# A nanobody against a Pseudomonas DUF4440 domain-containing protein

The target was a DUF4440 domain-containing protein from Pseudomonas.

Target sequence: MKLKTGLACAALMLLTACGTFKPKSDDQIVTDRGEQRLQALKQGDYEKAYSFMSPTYRATSSLDRFKATVGRGAAMMQDYKVGEAKCEVDTCTLQVSANYHFLDKGARVPTKPMTVPRTNLERWIKVDGDWWFVKID

Starting nanobody, numbered sequentially rather than by an antibody scheme: EVQLVESGGGLVQPGGSLRLSCAASGGSSDYLMTGWFRQAPGKEREFVAAIFYSDRSTAYADSVKGRFTISADNSKNTAYLQMNSLKPEDTAVYYCAKVYDGNRFDWGQGTLVTVSS

Backbone model:
Amino acid sequence: MKLKTGLACAALMLLTACGTFKPKSDDQIVTDRGEQRLQALKQGDYEKAYSFMSPTYRATSSLDRFKATVGRGAAMMQDYKVGEAKCEVDTCTLQVSANYHFLDKGARVPTKPMTVPRTNLERWIKVDGDWWFVKID
Amino acid sequence: EVQLVESGGGLVQPGGSLRLSCAASGGSSDYLMTGWFRQAPGKEREFVAAIFYSDRSTAYADSVKGRFTISADNSKNTAYLQMNSLKPEDTAVYYCAKVYDGNRFDWGQGTLVTVSS
């Protein structure tokens, strides 16, 4: 004859947390994800940066290929500014500007750093409820 | 072993146009951007225009925006600089470069552009 199992039930002192959930607008979601992607690139966190790429990109390009192509360019980024997102249904454009810093260390005479200003309209798409960066190419 | 050869420089009057070419031989697609730079007598070399390999985006120095256009034909491994509305201040030796990272450039030998009446 066996007894019933006694088991510890954890008390639920979980009351919680906060009820302030207002959904972000698509503009805010894309702006925030765009900022996170650029910050990851600037910090050299290429695994995180890669995670923002569309499912189609990630299915056809590995993380190692991403580091070898996109990561190399991102290492020269000094500053960035995320601008306005403009969204229509399942697509957004996000304005991004950045300064890239180049120094030719191979020159026989010391050269000054050269700054290359760059402004892009990034394209973002919504797939299955999530927003993804689309690399054109 | 990349070789870069600029061509298309010459003497032109103010308001005129020139198209520079930068033909690369033996190169690969293992680079970040192709850029045009210029150096006027007694001045430091300065950035003019760039086209990025990864997304074909372009960048321009403020002094040339709206007048100069960079483009590339990857099938010919050639970059171009269309220079319109030329001014005497555009007089310089123009260099193309392939930039592989922030610290490594391959340069062409340069082509002289003179804008003078």

All structures and outcomes here were computational predictions, and none was confirmed by experiment.

## Round 1: serine 54 to aspartate, serine 57 to threonine, phenylalanine 105 to proline

Together, these changes outperformed the starting design in silico by a wide margin. In CDR2, Ser54 had only grazed the target, whereas Asp54 formed a salt bridge with target Arg118. Thr57 gave up the serine's hydrogen bond to that arginine. In CDR3, Pro105 still lay against target Phe102 and Asp104 but did not reach Met114.

Elsewhere, binder Met33, Phe37 and Phe52 gained contacts with target Val116, Phe102 and Tyr100, respectively. The new charge pair or a stiffer loop may have helped, but no change was isolated. All three were carried forward in the reference, the best design so far.

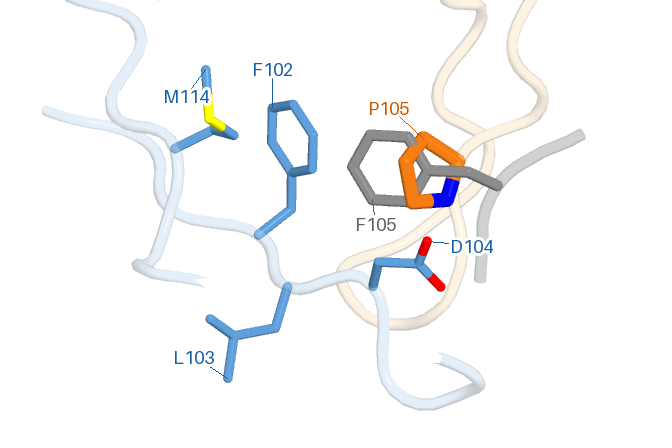
Phenylalanine 105 to proline, with the old side chain gray, the new one orange, and target Phe102, Leu103, Asp104 and Met114 blue. Only one of the repeated predictions is pictured each time, with dashes for its possible hydrogen bonds; the discussion ignores those that don't recur across predictions.

## Round 2: aspartate 55 to glutamate, tyrosine 100 to arginine, proline 105 to leucine

This variant underperformed the reference in silico and was dropped. Glu55 in CDR2 traded a salt bridge with target Arg118 for a hydrogen bond to Asn120. In CDR3, Tyr100 had rested on target Arg72 and bonded to it through the backbone, while Arg100 hardly met it, perhaps because like charges repel. Leu105 reached target Met114, but the backbone hydrogen bond between binder Gly102 and target Leu103 disappeared.

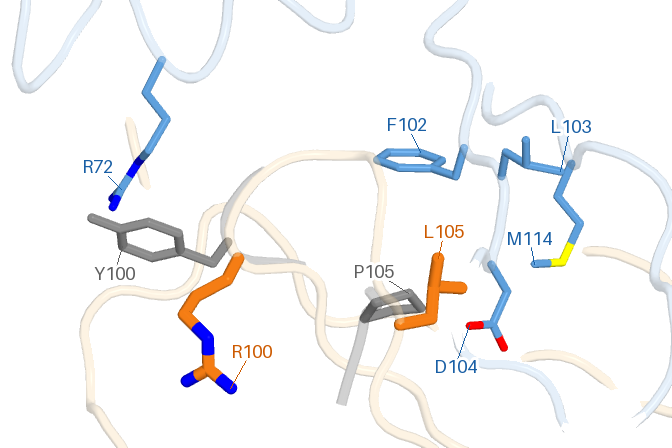
Proline 105 to leucine and tyrosine 100 to arginine, near target Arg72, Phe102, Asp104 and Met114.

## Round 3: aspartate 101 to serine

Serine underperformed in silico, so the reference kept aspartate. Both CDR3 residues merely brushed target Arg72 and Met76, yet the neighboring binder Gly102 again lost its backbone bond to target Leu103. Asp101 may therefore have supported the loop's shape despite making little direct contact.

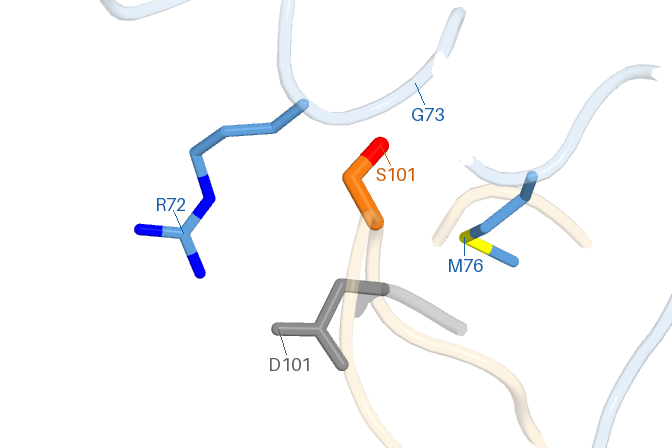
Aspartate 101 to serine, beside target Arg72, Gly73 and Met76.

## Round 4: methionine 33 to isoleucine

Isoleucine outperformed the reference in silico and was carried forward. In CDR1, Met33 had lain against target Phe102 and Val116, while Ile33 met target Met76 instead. A shorter, branched side chain has less flexibility to lose on burial, which may have suited this hydrophobic patch.

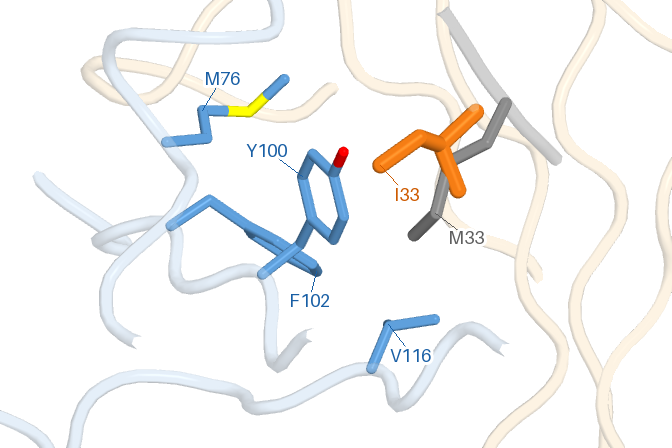
Methionine 33 to isoleucine, among target Met76, Tyr100, Phe102 and Val116.

## Round 5: isoleucine 33 to methionine, aspartate 55 to glutamate, proline 105 to glycine

In silico, the combination greatly underperformed the reference and was set aside. Met33 lost the contact with target Met76. Glu55 preserved the salt bridge to target Arg118 but sat near the like charge of target Glu122. Gly105, lacking proline's ring, gave up the packing against target Phe102 and Leu103 and probably loosened CDR3. Binder Leu32, Phe37 and Ala59 also lost nonpolar contacts.

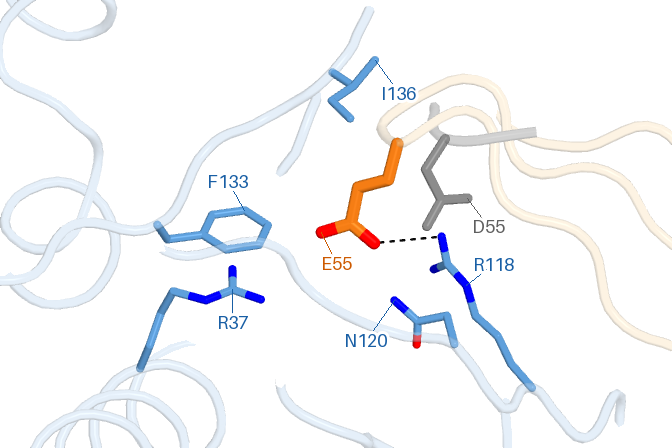
Aspartate 55 to glutamate, with target Arg37, Arg118, Asn120, Phe133 and Ile136.

## Round 6: leucine 32 to isoleucine, alanine 59 to proline, proline 105 to lysine

These changes underperformed heavily in silico, leaving the reference in place. Lys105 made a salt bridge with target Asp104 and a hydrogen bond to the backbone of Leu103, and Pro59 in CDR2 kept the contact with target Pro117. In CDR1, however, Ile32 retained only target Arg72, and both it and Ile33 lost target Met76. The added polar contacts apparently could not offset the other effects of the changes.

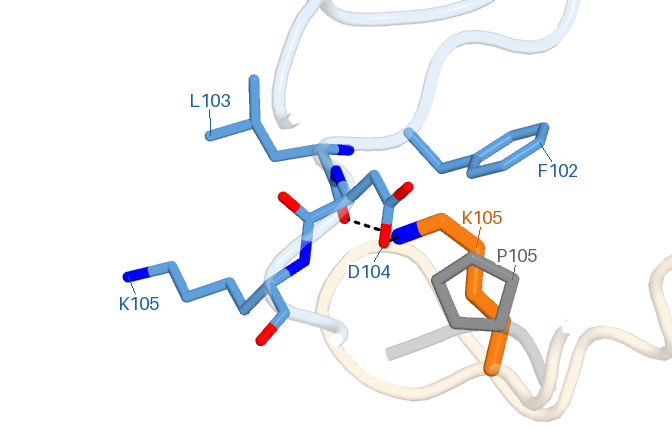
Proline 105 to lysine, facing target Phe102, Leu103, Asp104 and Lys105.

## Round 7: tyrosine 100 to histidine

Histidine underperformed the reference in silico and was not kept. The binder's tyrosine had leaned on target Arg72, whereas the smaller, more polar ring hydrogen-bonded to it, as did the backbone. Framework contacts appeared at target Leu103 and Lys105, but binder Gly102 lost its backbone bond to the leucine. That loss, or the missing aromatic packing, may have outweighed the gains.

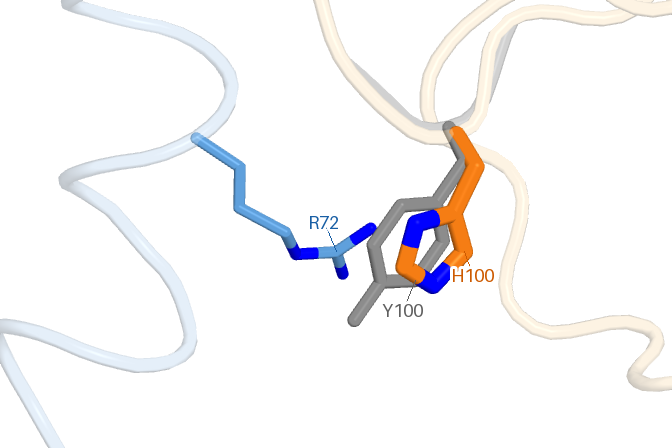
Tyrosine 100 to histidine, next to target Arg72.

## Round 8: serine 28 to glycine

This change roughly matched the reference in silico, and serine stayed. Neither residue made a stable contact from this CDR1 position, consistent with a site outside the interface.

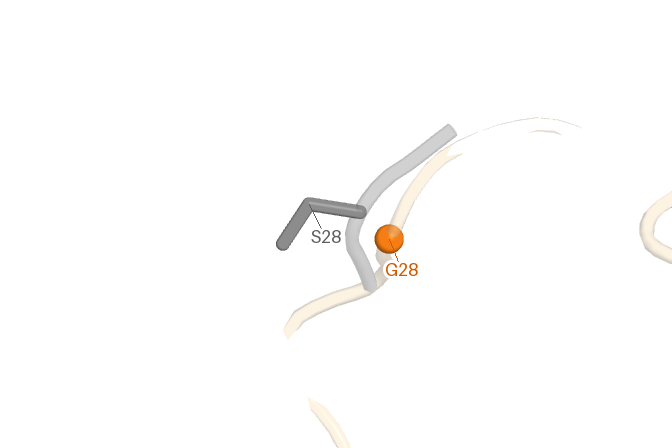
Serine 28 to glycine, with no target residue near enough to draw.

## Round 9: leucine 32 to asparagine, aspartate 54 to tyrosine, valine 99 to isoleucine

The variant underperformed the reference by a large margin in silico and was discarded. Tyr54 exchanged the salt bridge with target Arg118 for packing against Thr69 and a backbone hydrogen bond to Lys135. Asn32 still met target Arg72 and Met76, though it placed a polar amide against the methionine. Ile99 in CDR3 kept valine's partners, target Met76 and Phe102, while binder Tyr100 lost its packing against target Arg72. The missing charge pair was one of several plausible causes.

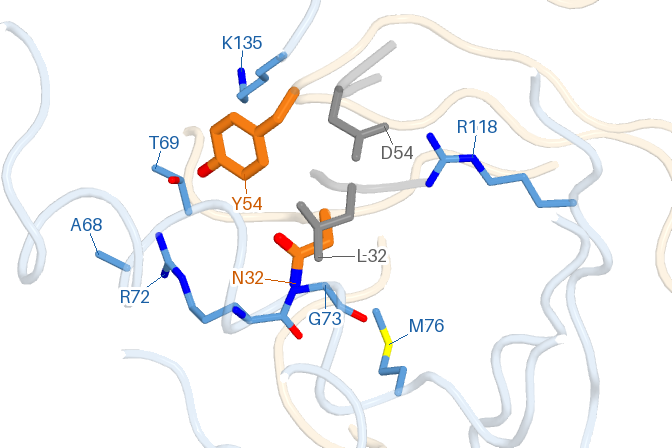
Aspartate 54 to tyrosine and leucine 32 to asparagine, with target Thr69, Arg72, Met76, Arg118 and Lys135.

## Round 10: aspartate 55 to glutamate

Tried alone, this change underperformed in silico, and the reference stood. The salt bridge with target Arg118 survived and binder Asp101 gained contact with target Arg72, but binder Ala59 left target Pro117. Accommodating the longer acid may have shifted CDR2.

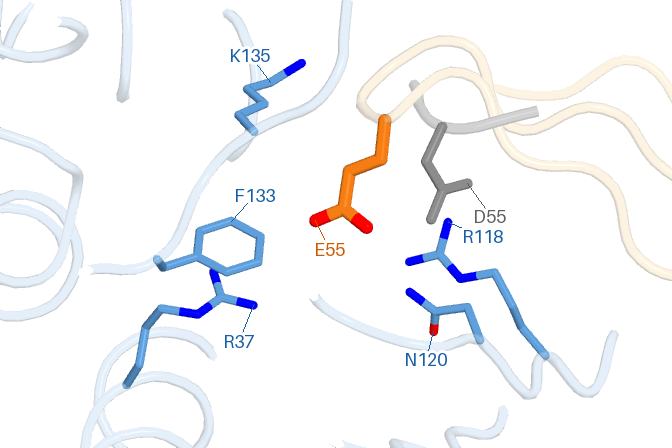
Aspartate 55 to glutamate, near target Arg37, Arg118, Asn120, Phe133 and Lys135.

## Round 11: glycine 102 to lysine

The lysine variant outperformed the reference in silico and replaced it. Lys102 preserved glycine's backbone bond to target Leu103 and added packing against Ala75 and Met76. It formed no salt bridge, so the benefit plausibly came from the hydrocarbon part of its side chain. Binder Asp101 also settled against target Arg72, while binder Leu32 left target Met76.

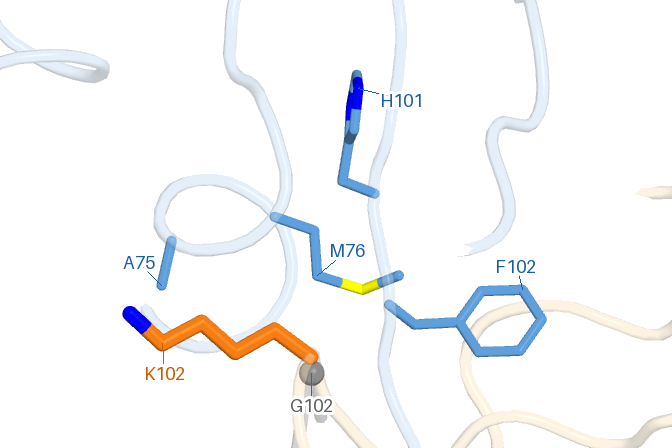
Glycine 102 to lysine, beside target Ala75, Met76, His101 and Phe102.

## Round 12: alanine 59 to phenylalanine

Phenylalanine underperformed the reference in silico and was dropped. Its ring extended alanine's contact with target Pro117 to Thr119, and some contacts appeared elsewhere. In CDR3, however, Lys102, Asn103 and Pro105 lost packing against target Ala75, Lys105 and Asp104, respectively. The added bulk may have tilted the binder.

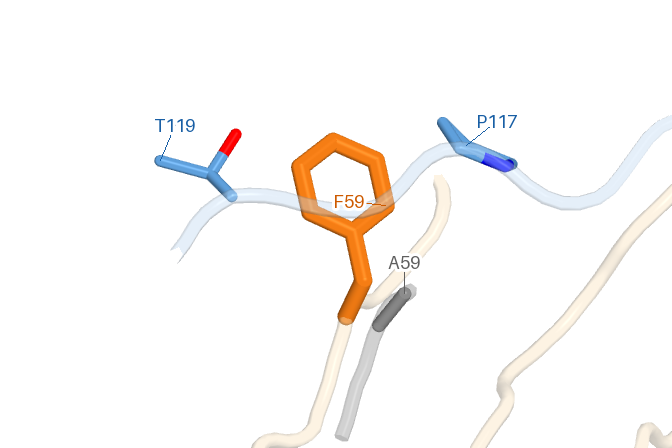
Alanine 59 to phenylalanine, against target Pro117 and Thr119.

## Round 13: valine 99 to asparagine, aspartate 101 to glutamate, proline 105 to valine

This set of CDR3 changes underperformed sharply in silico and was not adopted. Asn99 brought a polar group against target Met76 and Phe102, and Glu101 stayed on target Arg72. Val105 held target Phe102 but lost Leu103 and Asp104. Binder Lys102 lost both its contact with target Met76 and its backbone bond to Leu103, suggesting that the loop had rearranged.

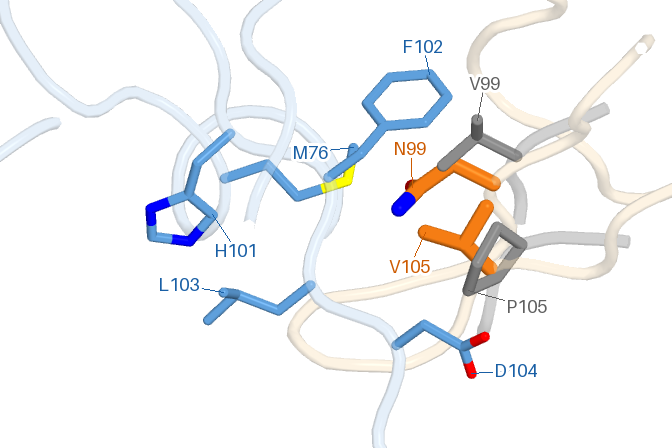
Proline 105 to valine and valine 99 to asparagine, with target Met76, Phe102, Leu103 and Asp104.

## Round 14: aspartate 54 to glutamate

The two acids performed about equally in silico, so the reference was unchanged. Glu54 kept the salt bridge to target Arg118 and added one to Lys135. The extra pair brought no evident benefit, perhaps because charged groups must shed water to meet.

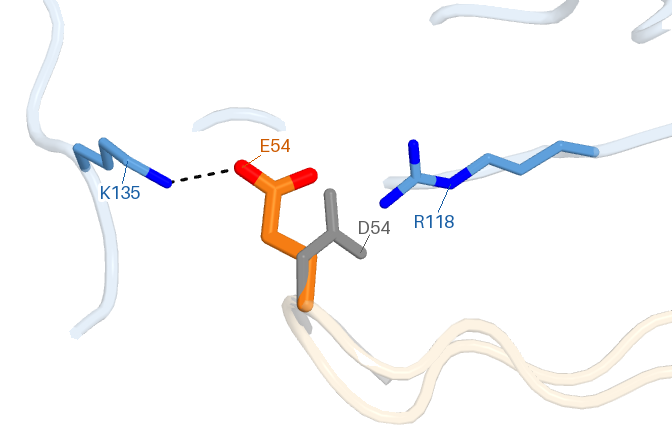
Aspartate 54 to glutamate, near target Arg118 and Lys135.

## Round 15: leucine 32 to valine

Valine came out about level with the reference in silico, and leucine remained. Leu32 had rested on target Arg72, while Val32 also met Gly73 and Met76. Binder Ile33 gained target Val116 as binder Trp107 lost target Met114, so the smaller hydrophobic residue seemed mainly to redistribute the packing.

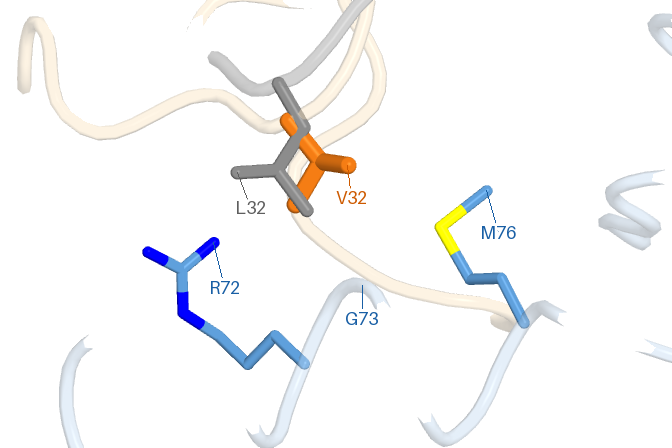
Leucine 32 to valine, alongside target Arg72, Gly73 and Met76.

## Round 16: aspartate 55 to valine

This change made little difference in silico and was not carried forward. Val55 gave up the salt bridge and only skimmed target Arg118 and Ile136. The charge thus appeared dispensable, possibly because binder Asp54 already paired with that arginine.

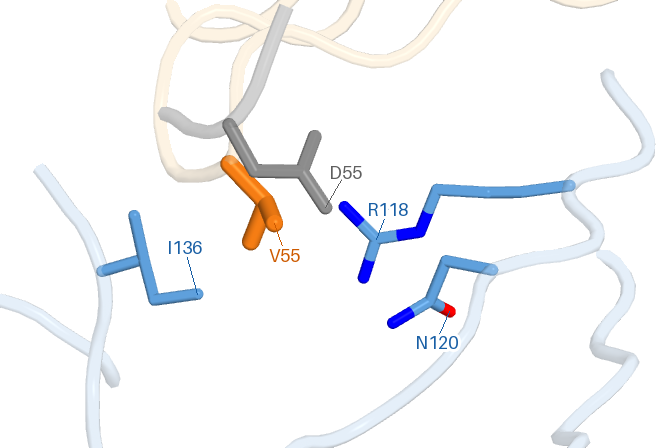
Aspartate 55 to valine, with target Arg118, Asn120 and Ile136.

## Round 17: phenylalanine 52 to glutamate, tyrosine 100 to tryptophan, proline 105 to lysine

The combination greatly underperformed the reference in silico and was discarded. Previously, Phe52 in CDR2 had covered target Tyr100, Val116 and Arg118, the binder's own Tyr100 had held target Arg72, and Pro105 had lain along target Phe102 to Asp104. The variant could not be placed reliably on the target, so no new contacts could explain the result.

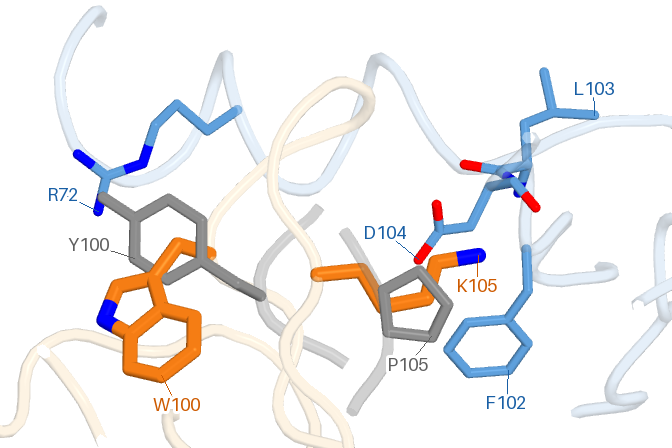
Proline 105 to lysine and tyrosine 100 to tryptophan, with target Arg72, Phe102, Leu103 and Asp104.

## The final design

The best design came from round 11. It combined methionine 33 to isoleucine, serine 54 to aspartate, serine 57 to threonine, glycine 102 to lysine and phenylalanine 105 to proline. It far outperformed the start in silico, and its interface was predicted with confidence.

Final sequence: EVQLVESGGGLVQPGGSLRLSCAASGGSSDYLITGWFRQAPGKEREFVAAIFYDDRTTAYADSVKGRFTISADNSKNTAYLQMNSLKPEDTAVYYCAKVYDKNRPDWGQGTLVTVSS

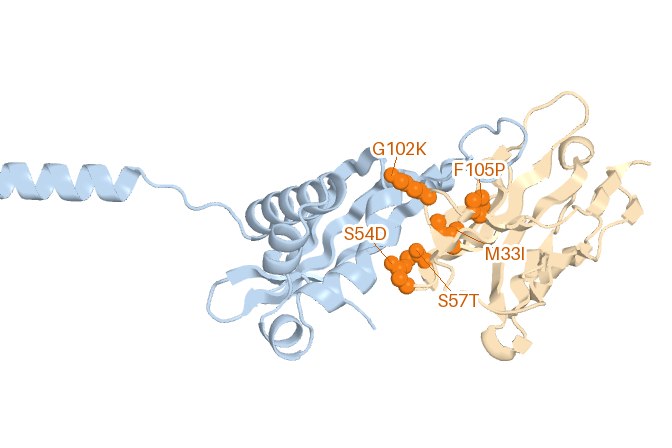
The final complex, with the target pale blue, the binder pale orange and the side chains that differ from the start as orange spheres.

## What the predictions favored

The predictions favored nonpolar cover for target Met76, Phe102, Met114 and Val116. Compact binder residues Ile33, Val99 and Pro105 supplied it, along with Lys102 and the aromatic Phe37, Phe47, Phe52 and Trp107. Only Ile33 and Lys102 were shown to help individually. Every variant that replaced Pro105 underperformed, although each also carried other changes.

Two target arginines organized much of the rest. Arg72 paired with binder Asp30 and lay against Leu32, Tyr100 and Asp101, with valine an acceptable alternative at 32. Arg118 met binder Asp54, Asp55 and, in the final model, a hydrogen bond from Thr57. Either acid served at 54, whereas 55 tolerated valine better than glutamate. Separately, framework Glu44 paired with target Lys112.

The preferred CDR3 also bonded backbone to backbone, joining binder Lys102 and Asn103 to target Leu103 and Lys105. Every variant that lost the Leu103 bond underperformed. The predictions further argued against phenylalanine at binder position 59, histidine at 100 and serine at 101, and gave no reliable reward for extra salt bridges or hydrogen bonds.